Interviewer: The target is a head-tail adaptor protein from Parvularcula, possibly just one domain of it: MIGELRDEIEILRPHRIVDEGGGYSFGYQSLGTVAARAERKRAARDRTFGAEQLRSRKSFLIRSRDDLIFEMRIVERGQTYRITDIQDQDQTGRFALIEGEEIMQ

The starting design is a 91-residue minibinder: SRTVNEVEELNARFGFVLNEAVKGGKIEEAMPELRELLEQLIARLRELREEDERAYREAFATIVRVFRSIMRRYGAGSPELSRLLEEFMRQ

This is the structural model for those sequences.
């Protein structure tokens, strides 16, 4: 398993940016990079198969960490992904499988 | 599309509020804000549907996948959250 974590991803955590006008926005802070196994996902279950093949979806296998949340972002090979699922890979919790969908900019 | 960006921003804002509530063990205290954000998100999704139905279908499908994952991860500990997300998914 560890020898198969040959990819590198950056994990971004959201944080609130407050302005004095009573509004706020969200920025992202890097939590650093981690080793991962990145695999392209099929889009077979999408509502409009042809329309959704333009959005890259990937899974990222990483060592477990207790700070994972859906609002984080994954950066891999210059592409940014929204997290759409987080699963523990075994009962010991040594690995997590994250599913991500590319954010179109 | 500007509307697509607004949908994504509201979804991110919902997620930020939820994450802070989960970390603090305060999901029930956050429910009024979470509900308000979902109401705003629904309004923007309706606007998006009128502008670009394909973009609407893609955005809605993505949000539903995320909300189902949130329900799997946090729903047993917060029936109110599960009900809120189910109400949204019936839109």
């Amino acid at each position: 398993m560890i020898g198969e974590l040959r990819d590198e991803i950056e994990i971004l955590r959201p944080h609130r940016i407050v302005d004095e006008g009573g509004g706020y926005s969200f920025g992202y802070q890097s939590l650093g990079t981690v080793a991962a196994r990145a695999e392209r996902k099929r889009a077979a279950r999408d509502r409009t198969f042809g329309a959704e093949q333009l959005r890259s979806r990937k899974s990222f296998l990483i060592r477990s960490r207790d700070d994972l949340i859906f609002e984080m972002r994954i950066v891999e090979r210059g592409q940014t992904y929204r997290i759409t699922d987080i699963q523990d890979q075994d009962q010991t919790g040594r690995f997590a499988l994250i599913e991500g969908e590319e954010i179109m900019q | 599309s500007r509307t697509v960006n607004e949908v994504e921003e509201l979804n991110a804002r919902f997620g930020f509020v939820l994450n802070e509530a989960v970390k603090g063990g305060k999901i029930e205290e956050a429910m009024p804000e979470l509900r308000e954000l979902l109401e705003q998100l629904i309004a923007r999704l309706r606007e998006l549907r009128e502008e670009d139905e394909r973009a609407y279908r893609e955005a809605f499908a993505t949000i539903v996948r995320v909300f189902r994952s949130i329900m799997r991860r946090y729903g047993a500990g917060s029936p109110e959250l599960s009900r809120l997300l189910e109400e949204f998914m019936r839109q």

Where do they meet?

Designer: Binder helices 1 and 3 lie across target strands and loops. On helix 1, R13 and F16 rest against target F26. On helix 3, I70 and R73 touch target F70, while R65 forms salt bridges with target D46 and E101, and R72 with target D85. Structures and outcomes are computed, not measured: each verdict reflects how a predicted interface is rated.

Interviewer: Each candidate alters the binder and is compared with the template, the best design so far. What does S69Y do on helix 3?

Designer: Computed binding holds level, so the template stays. Tyrosine gives up serine's hydrogen bonds to target T84 and D85 and reaches target I86, while binder R73 loses its packing. The changes may cancel.

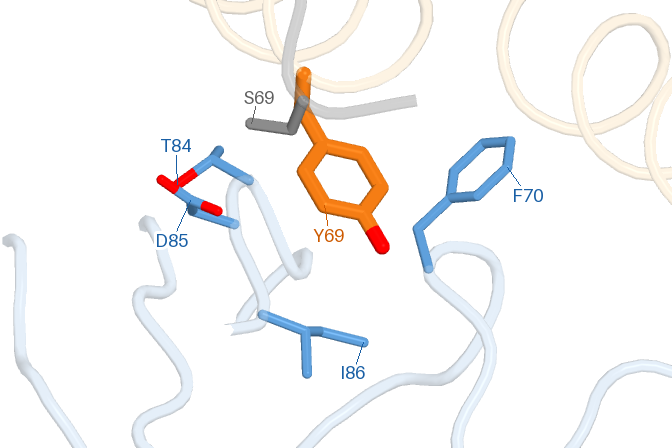
S69Y beside target F70, T84, D85 and I86, with the old side chain gray, the new one orange and target residues blue. Throughout, dashed lines are the polar contacts of just the one model drawn; the discussion ignores those that don't recur across predictions.

Interviewer: And E58T, T62L and Y74D, all on helix 3?

Designer: That candidate underperforms badly in silico, with no reliable placement on the target. Leucine cannot make threonine's hydrogen bonds to target R55 and E101, and aspartate puts charge near target F70. Either could contribute.

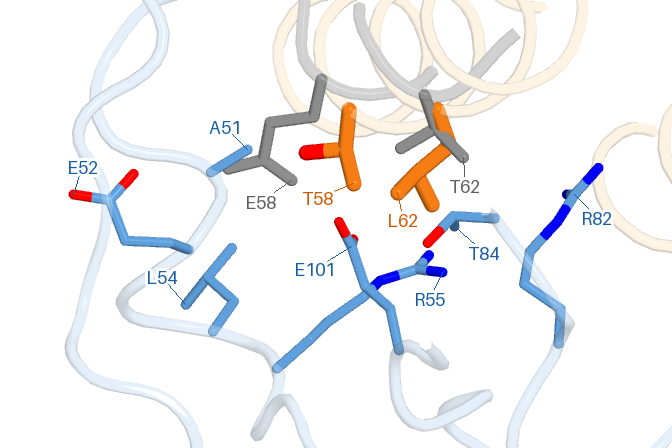
T62L and E58T near target A51, E52, R55 and E101.

Interviewer: What about R54Y, on the same helix?

Designer: It is expected to make little difference. Arginine only grazes target A51, and tyrosine settles against it without evident benefit.

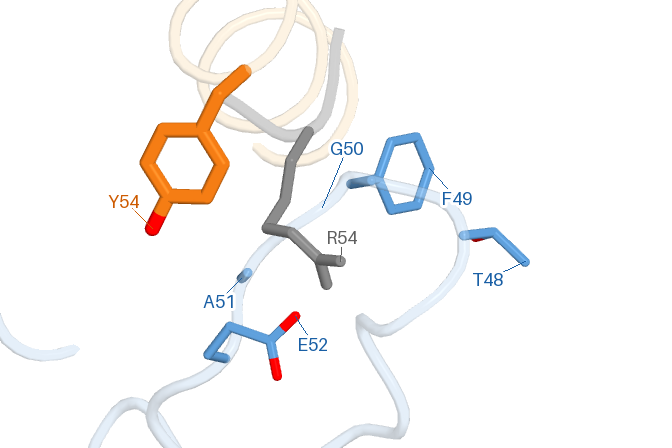
R54Y near target F49 and A51.

Interviewer: And R54N?

Designer: Again, computed binding hardly moves. Asparagine makes no lasting target contact, which suggests this position contributes little.

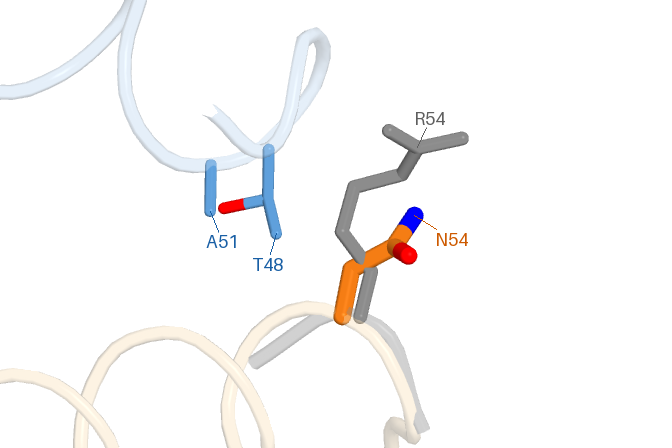
R54N with target T48 and A51.

Interviewer: How do E33Q, R54A and S69F fare?

Designer: They are expected to hurt. Position 33, on helix 2, is off the interface, and A54 makes no stable contact. Like tyrosine, F69 trades hydrogen bonds for packing on target I86, and binder R73 loses contacts. Since tyrosine is tolerated, that doesn't fully explain the drop.

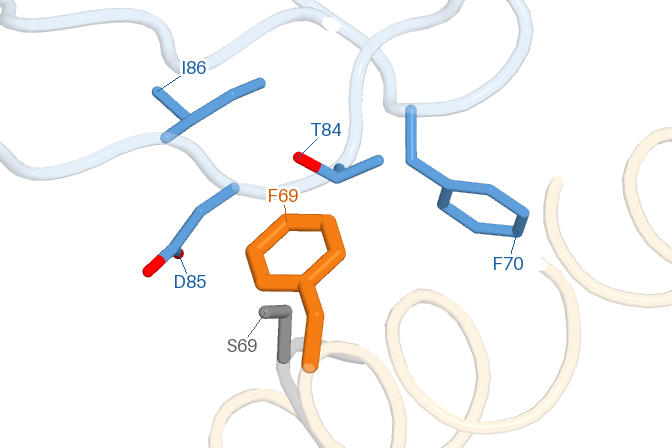
S69F beside target F70, T84, D85 and I86.

Interviewer: What happens with R13G, K23P and I70G?

Designer: Computed binding falls sharply, and the binder finds no convincing position. The glycines remove side chains that cover target Y24, F26 and F70. Glycine and proline may also destabilize the helices.

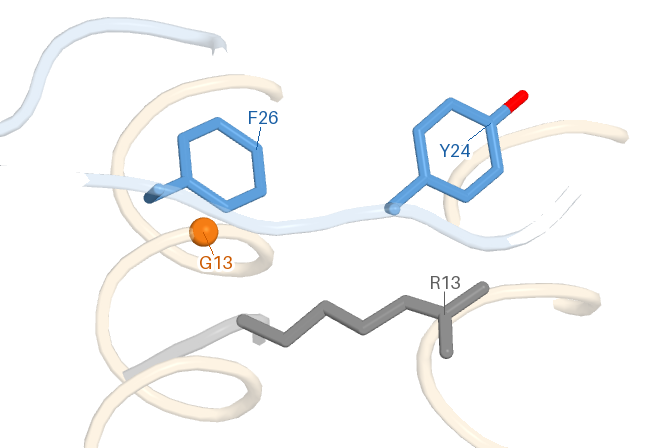
R13G with target Y24 and F26.

Interviewer: And E8L, G15R and F60H?

Designer: The set is expected to hurt severely, leaving the docking uncertain. L8 cannot keep the salt bridge to target R82, R15 adds bulk and charge near target E71, and H60 replaces a noncontacting phenylalanine that might support the fold. Their effects can't be separated.

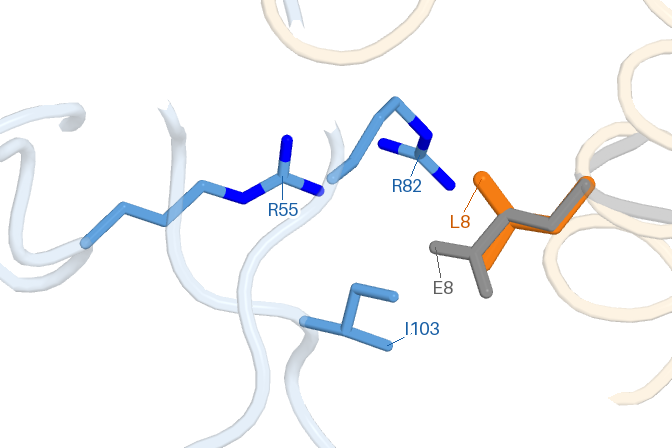
E8L, laid onto the earlier design's pose, near target R55, R82 and I103.

Interviewer: What about R13Q alone, on helix 1?

Designer: It ties with the template in silico and isn't kept. Glutamine lets go of target Y24 but still lies against F26, so the positive charge seems dispensable.

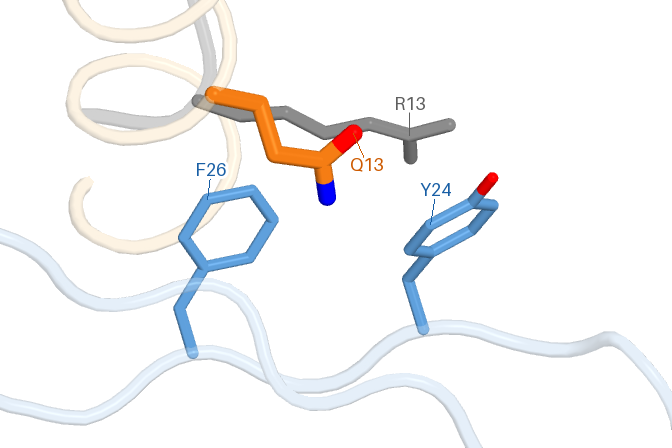
R13Q with target Y24 and F26.

Interviewer: And G15L, on that helix?

Designer: Computed binding goes up, and this becomes the template. Glycine scarcely reaches target E71, whereas leucine packs against both E71 and F70. It plausibly fills a gap, and it also suits a helix better.

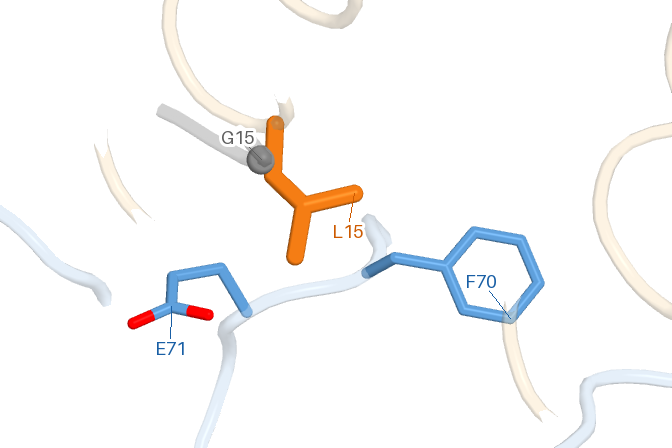
G15L beside target F70 and E71.

Interviewer: What comes of L15R, R54G and E58D?

Designer: This candidate underperforms by a wide margin in silico, without a trustworthy binding mode. Positions 54 and 58 only skim the target in the template, while arginine replaces the leucine against target F70 and E71. Both candidates with R15 do poorly, but neither isolates it.

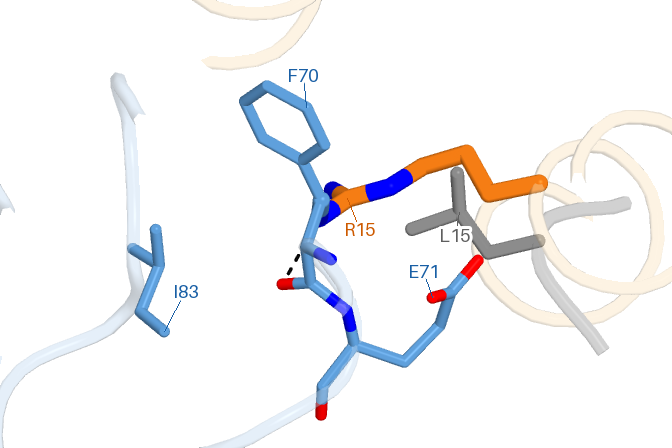
L15R near target F70, E71 and I83.

Interviewer: How about E9Q, F16W and S69G?

Designer: Computed binding rises sharply, and all three enter the template. W16 keeps phenylalanine's contacts with target R16 and F26, adds P14 and E71, and hydrogen-bonds to E71 through backbone. Q9 stays off the interface, and G69 sheds serine's hydrogen bonds. The larger ring is an appealing explanation, though it is never tested alone.

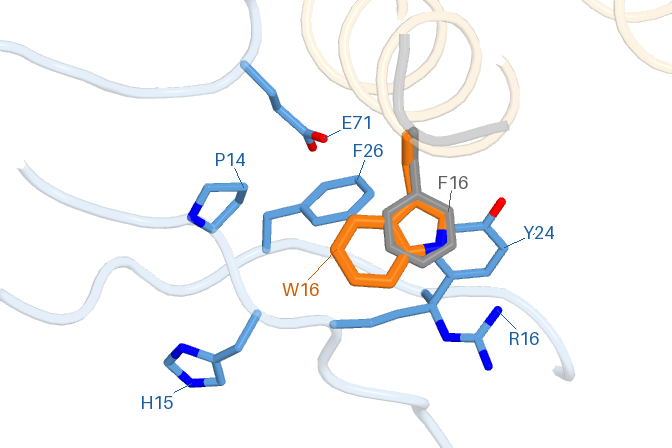
F16W among target P14, H15, R16, Y24, F26 and E71.

Interviewer: And A12S, R65H and R68K?

Designer: The candidate underperforms in silico. S12 still touches target F26, and position 68 has no regular contact either way. Histidine, shorter and mostly neutral, packs on target R57 and T84 but loses the salt bridges to D46 and E101, the likeliest cost.

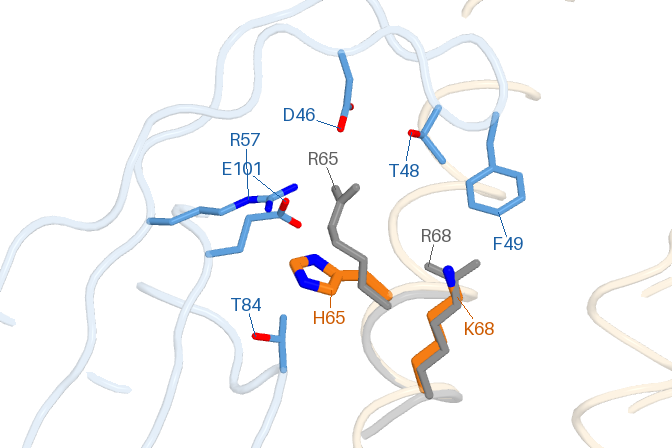
R65H and R68K near target D46, R57, T84 and E101.

Interviewer: What do N19S, A61G and T62S do?

Designer: Computed binding is essentially unchanged, so the template stands. S19 still meets target I69, and position 61 remains out of contact. S62 keeps the hydrogen bond to target E101 and adds one to R82, perhaps offsetting packing lost at binder L15, W16 and R65.

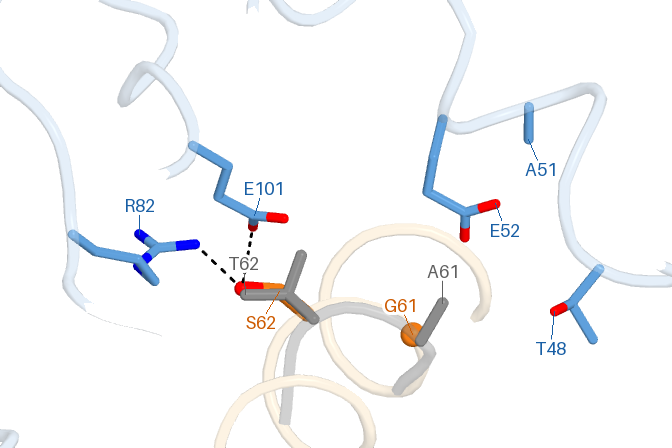
T62S and A61G near target R82 and E101.

Interviewer: And V17I, V64F and V66D?

Designer: Those are expected to hurt a great deal. Neither I17 nor F64 holds a target contact. Valine 66 packs on target R82 and T84, but aspartate pairs with target R73 instead. The binder shifts, and its R13, L15 and W16 each lose a contact. A charge may fit this patch poorly, even with a partner.

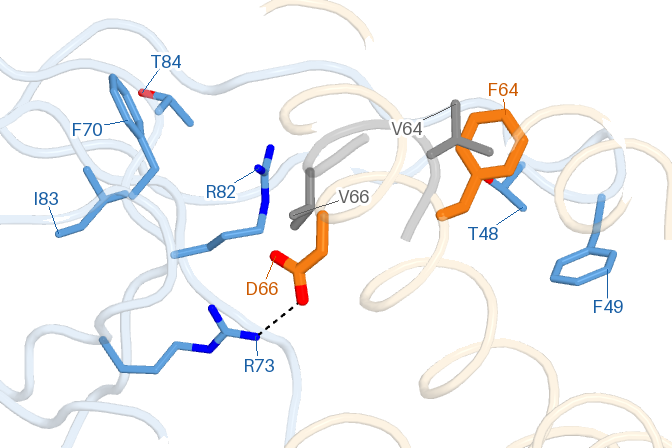
V66D and V64F near target F49, R73, R82 and T84.

Interviewer: What about R57E, A61G and I70V on helix 3?

Designer: The candidate outperforms in silico and takes over as the template. E57 brushes target T48 and F49, G61 makes no firm contact, and V70 keeps isoleucine's packing on target F70. Binder R13 gains packing on target F26, but binder L15, W16 and T62 each lose an interaction. The contacts don't explain the gain.

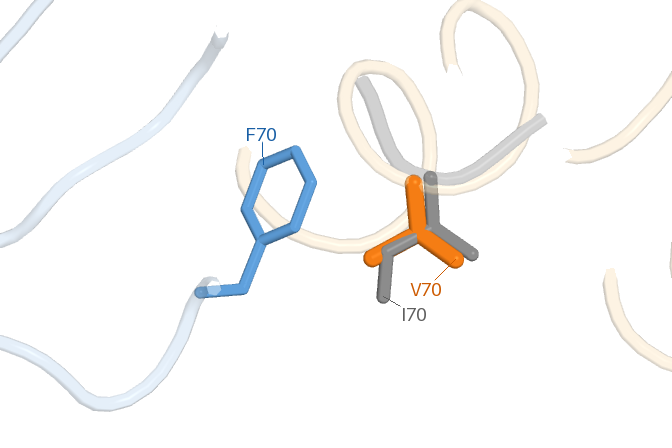
I70V beside target F70.

Interviewer: And E57V, F60I and R65K?

Designer: Computed binding goes down. V57 and I60 have no persistent target contact. Lysine keeps the salt bridge to target E101 but swaps D46 for E52. Arginine's broader charged group may span D46 and E101 better, though the other substitutions could matter.

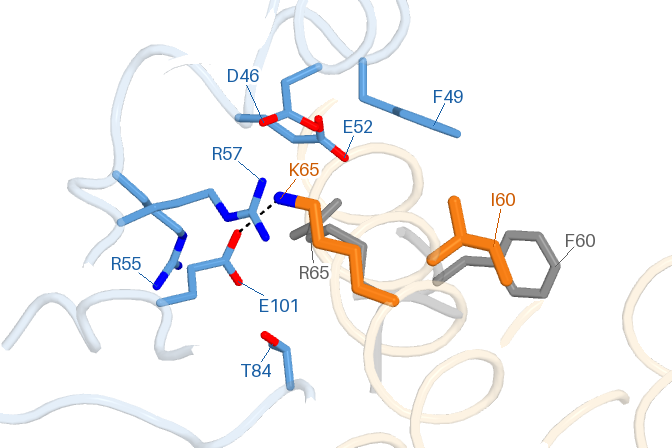
R65K and F60I near target D46, F49, E52 and E101.

Interviewer: How do L15Y, R65I and R73L fare?

Designer: They underperform heavily in silico, with no dependable complex. Isoleucine cannot bridge target D46 and E101, and leucine cannot make R73's side-chain hydrogen bonds, where the template has a bond to the backbone of target I86. Tyrosine adds bulk by target E71. Any of these could contribute.

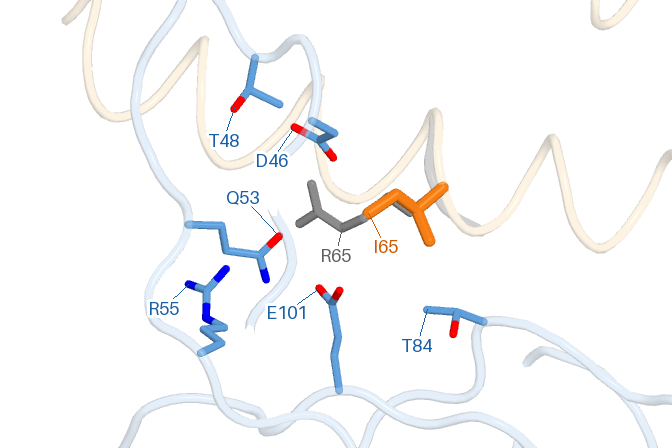
R65I, laid onto the earlier design's pose, near target D46, R55, T84 and E101.

Interviewer: Which design comes out best?

Designer: The one carrying E9Q, G15L, F16W, R57E, A61G, S69G and I70V. It far outperforms the start in silico, with a confidently predicted interface: SRTVNEVEQLNARFLWVLNEAVKGGKIEEAMPELRELLEQLIARLRELREEDERAYEEAFGTIVRVFRGVMRRYGAGSPELSRLLEEFMRQ

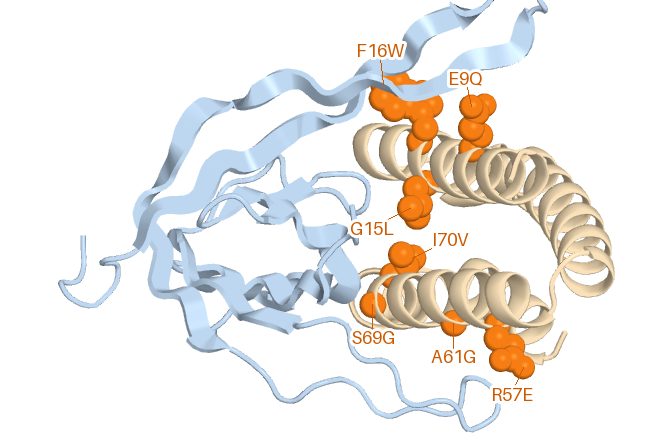
The final complex, with the target pale blue, the binder pale orange and side chains that differ from the start as orange spheres.

Interviewer: So what does this target want from a binder?

Designer: On helix 1, the predictions favor leucine at 15 against target E71, the clearest single gain. They also favor a large aromatic at 16 over target H15, R16 and F26, with binder A12 and R13 helping to cover F26.

On helix 3, they favor arginine at 65 for target D46 and E101, a small hydroxyl-bearing residue at 62, and valine at 66 by target R82. Binder V70, R73 and Y74 gather around target F70, while binder E58 and R72 pair with target R55 and D85. Position 54 is tolerant, and 69 needs no bulk.

They disfavor replacing R65, putting charge at 15 or 66, and stripping contacting side chains from 13 and 70, although those warnings all come from combined substitutions.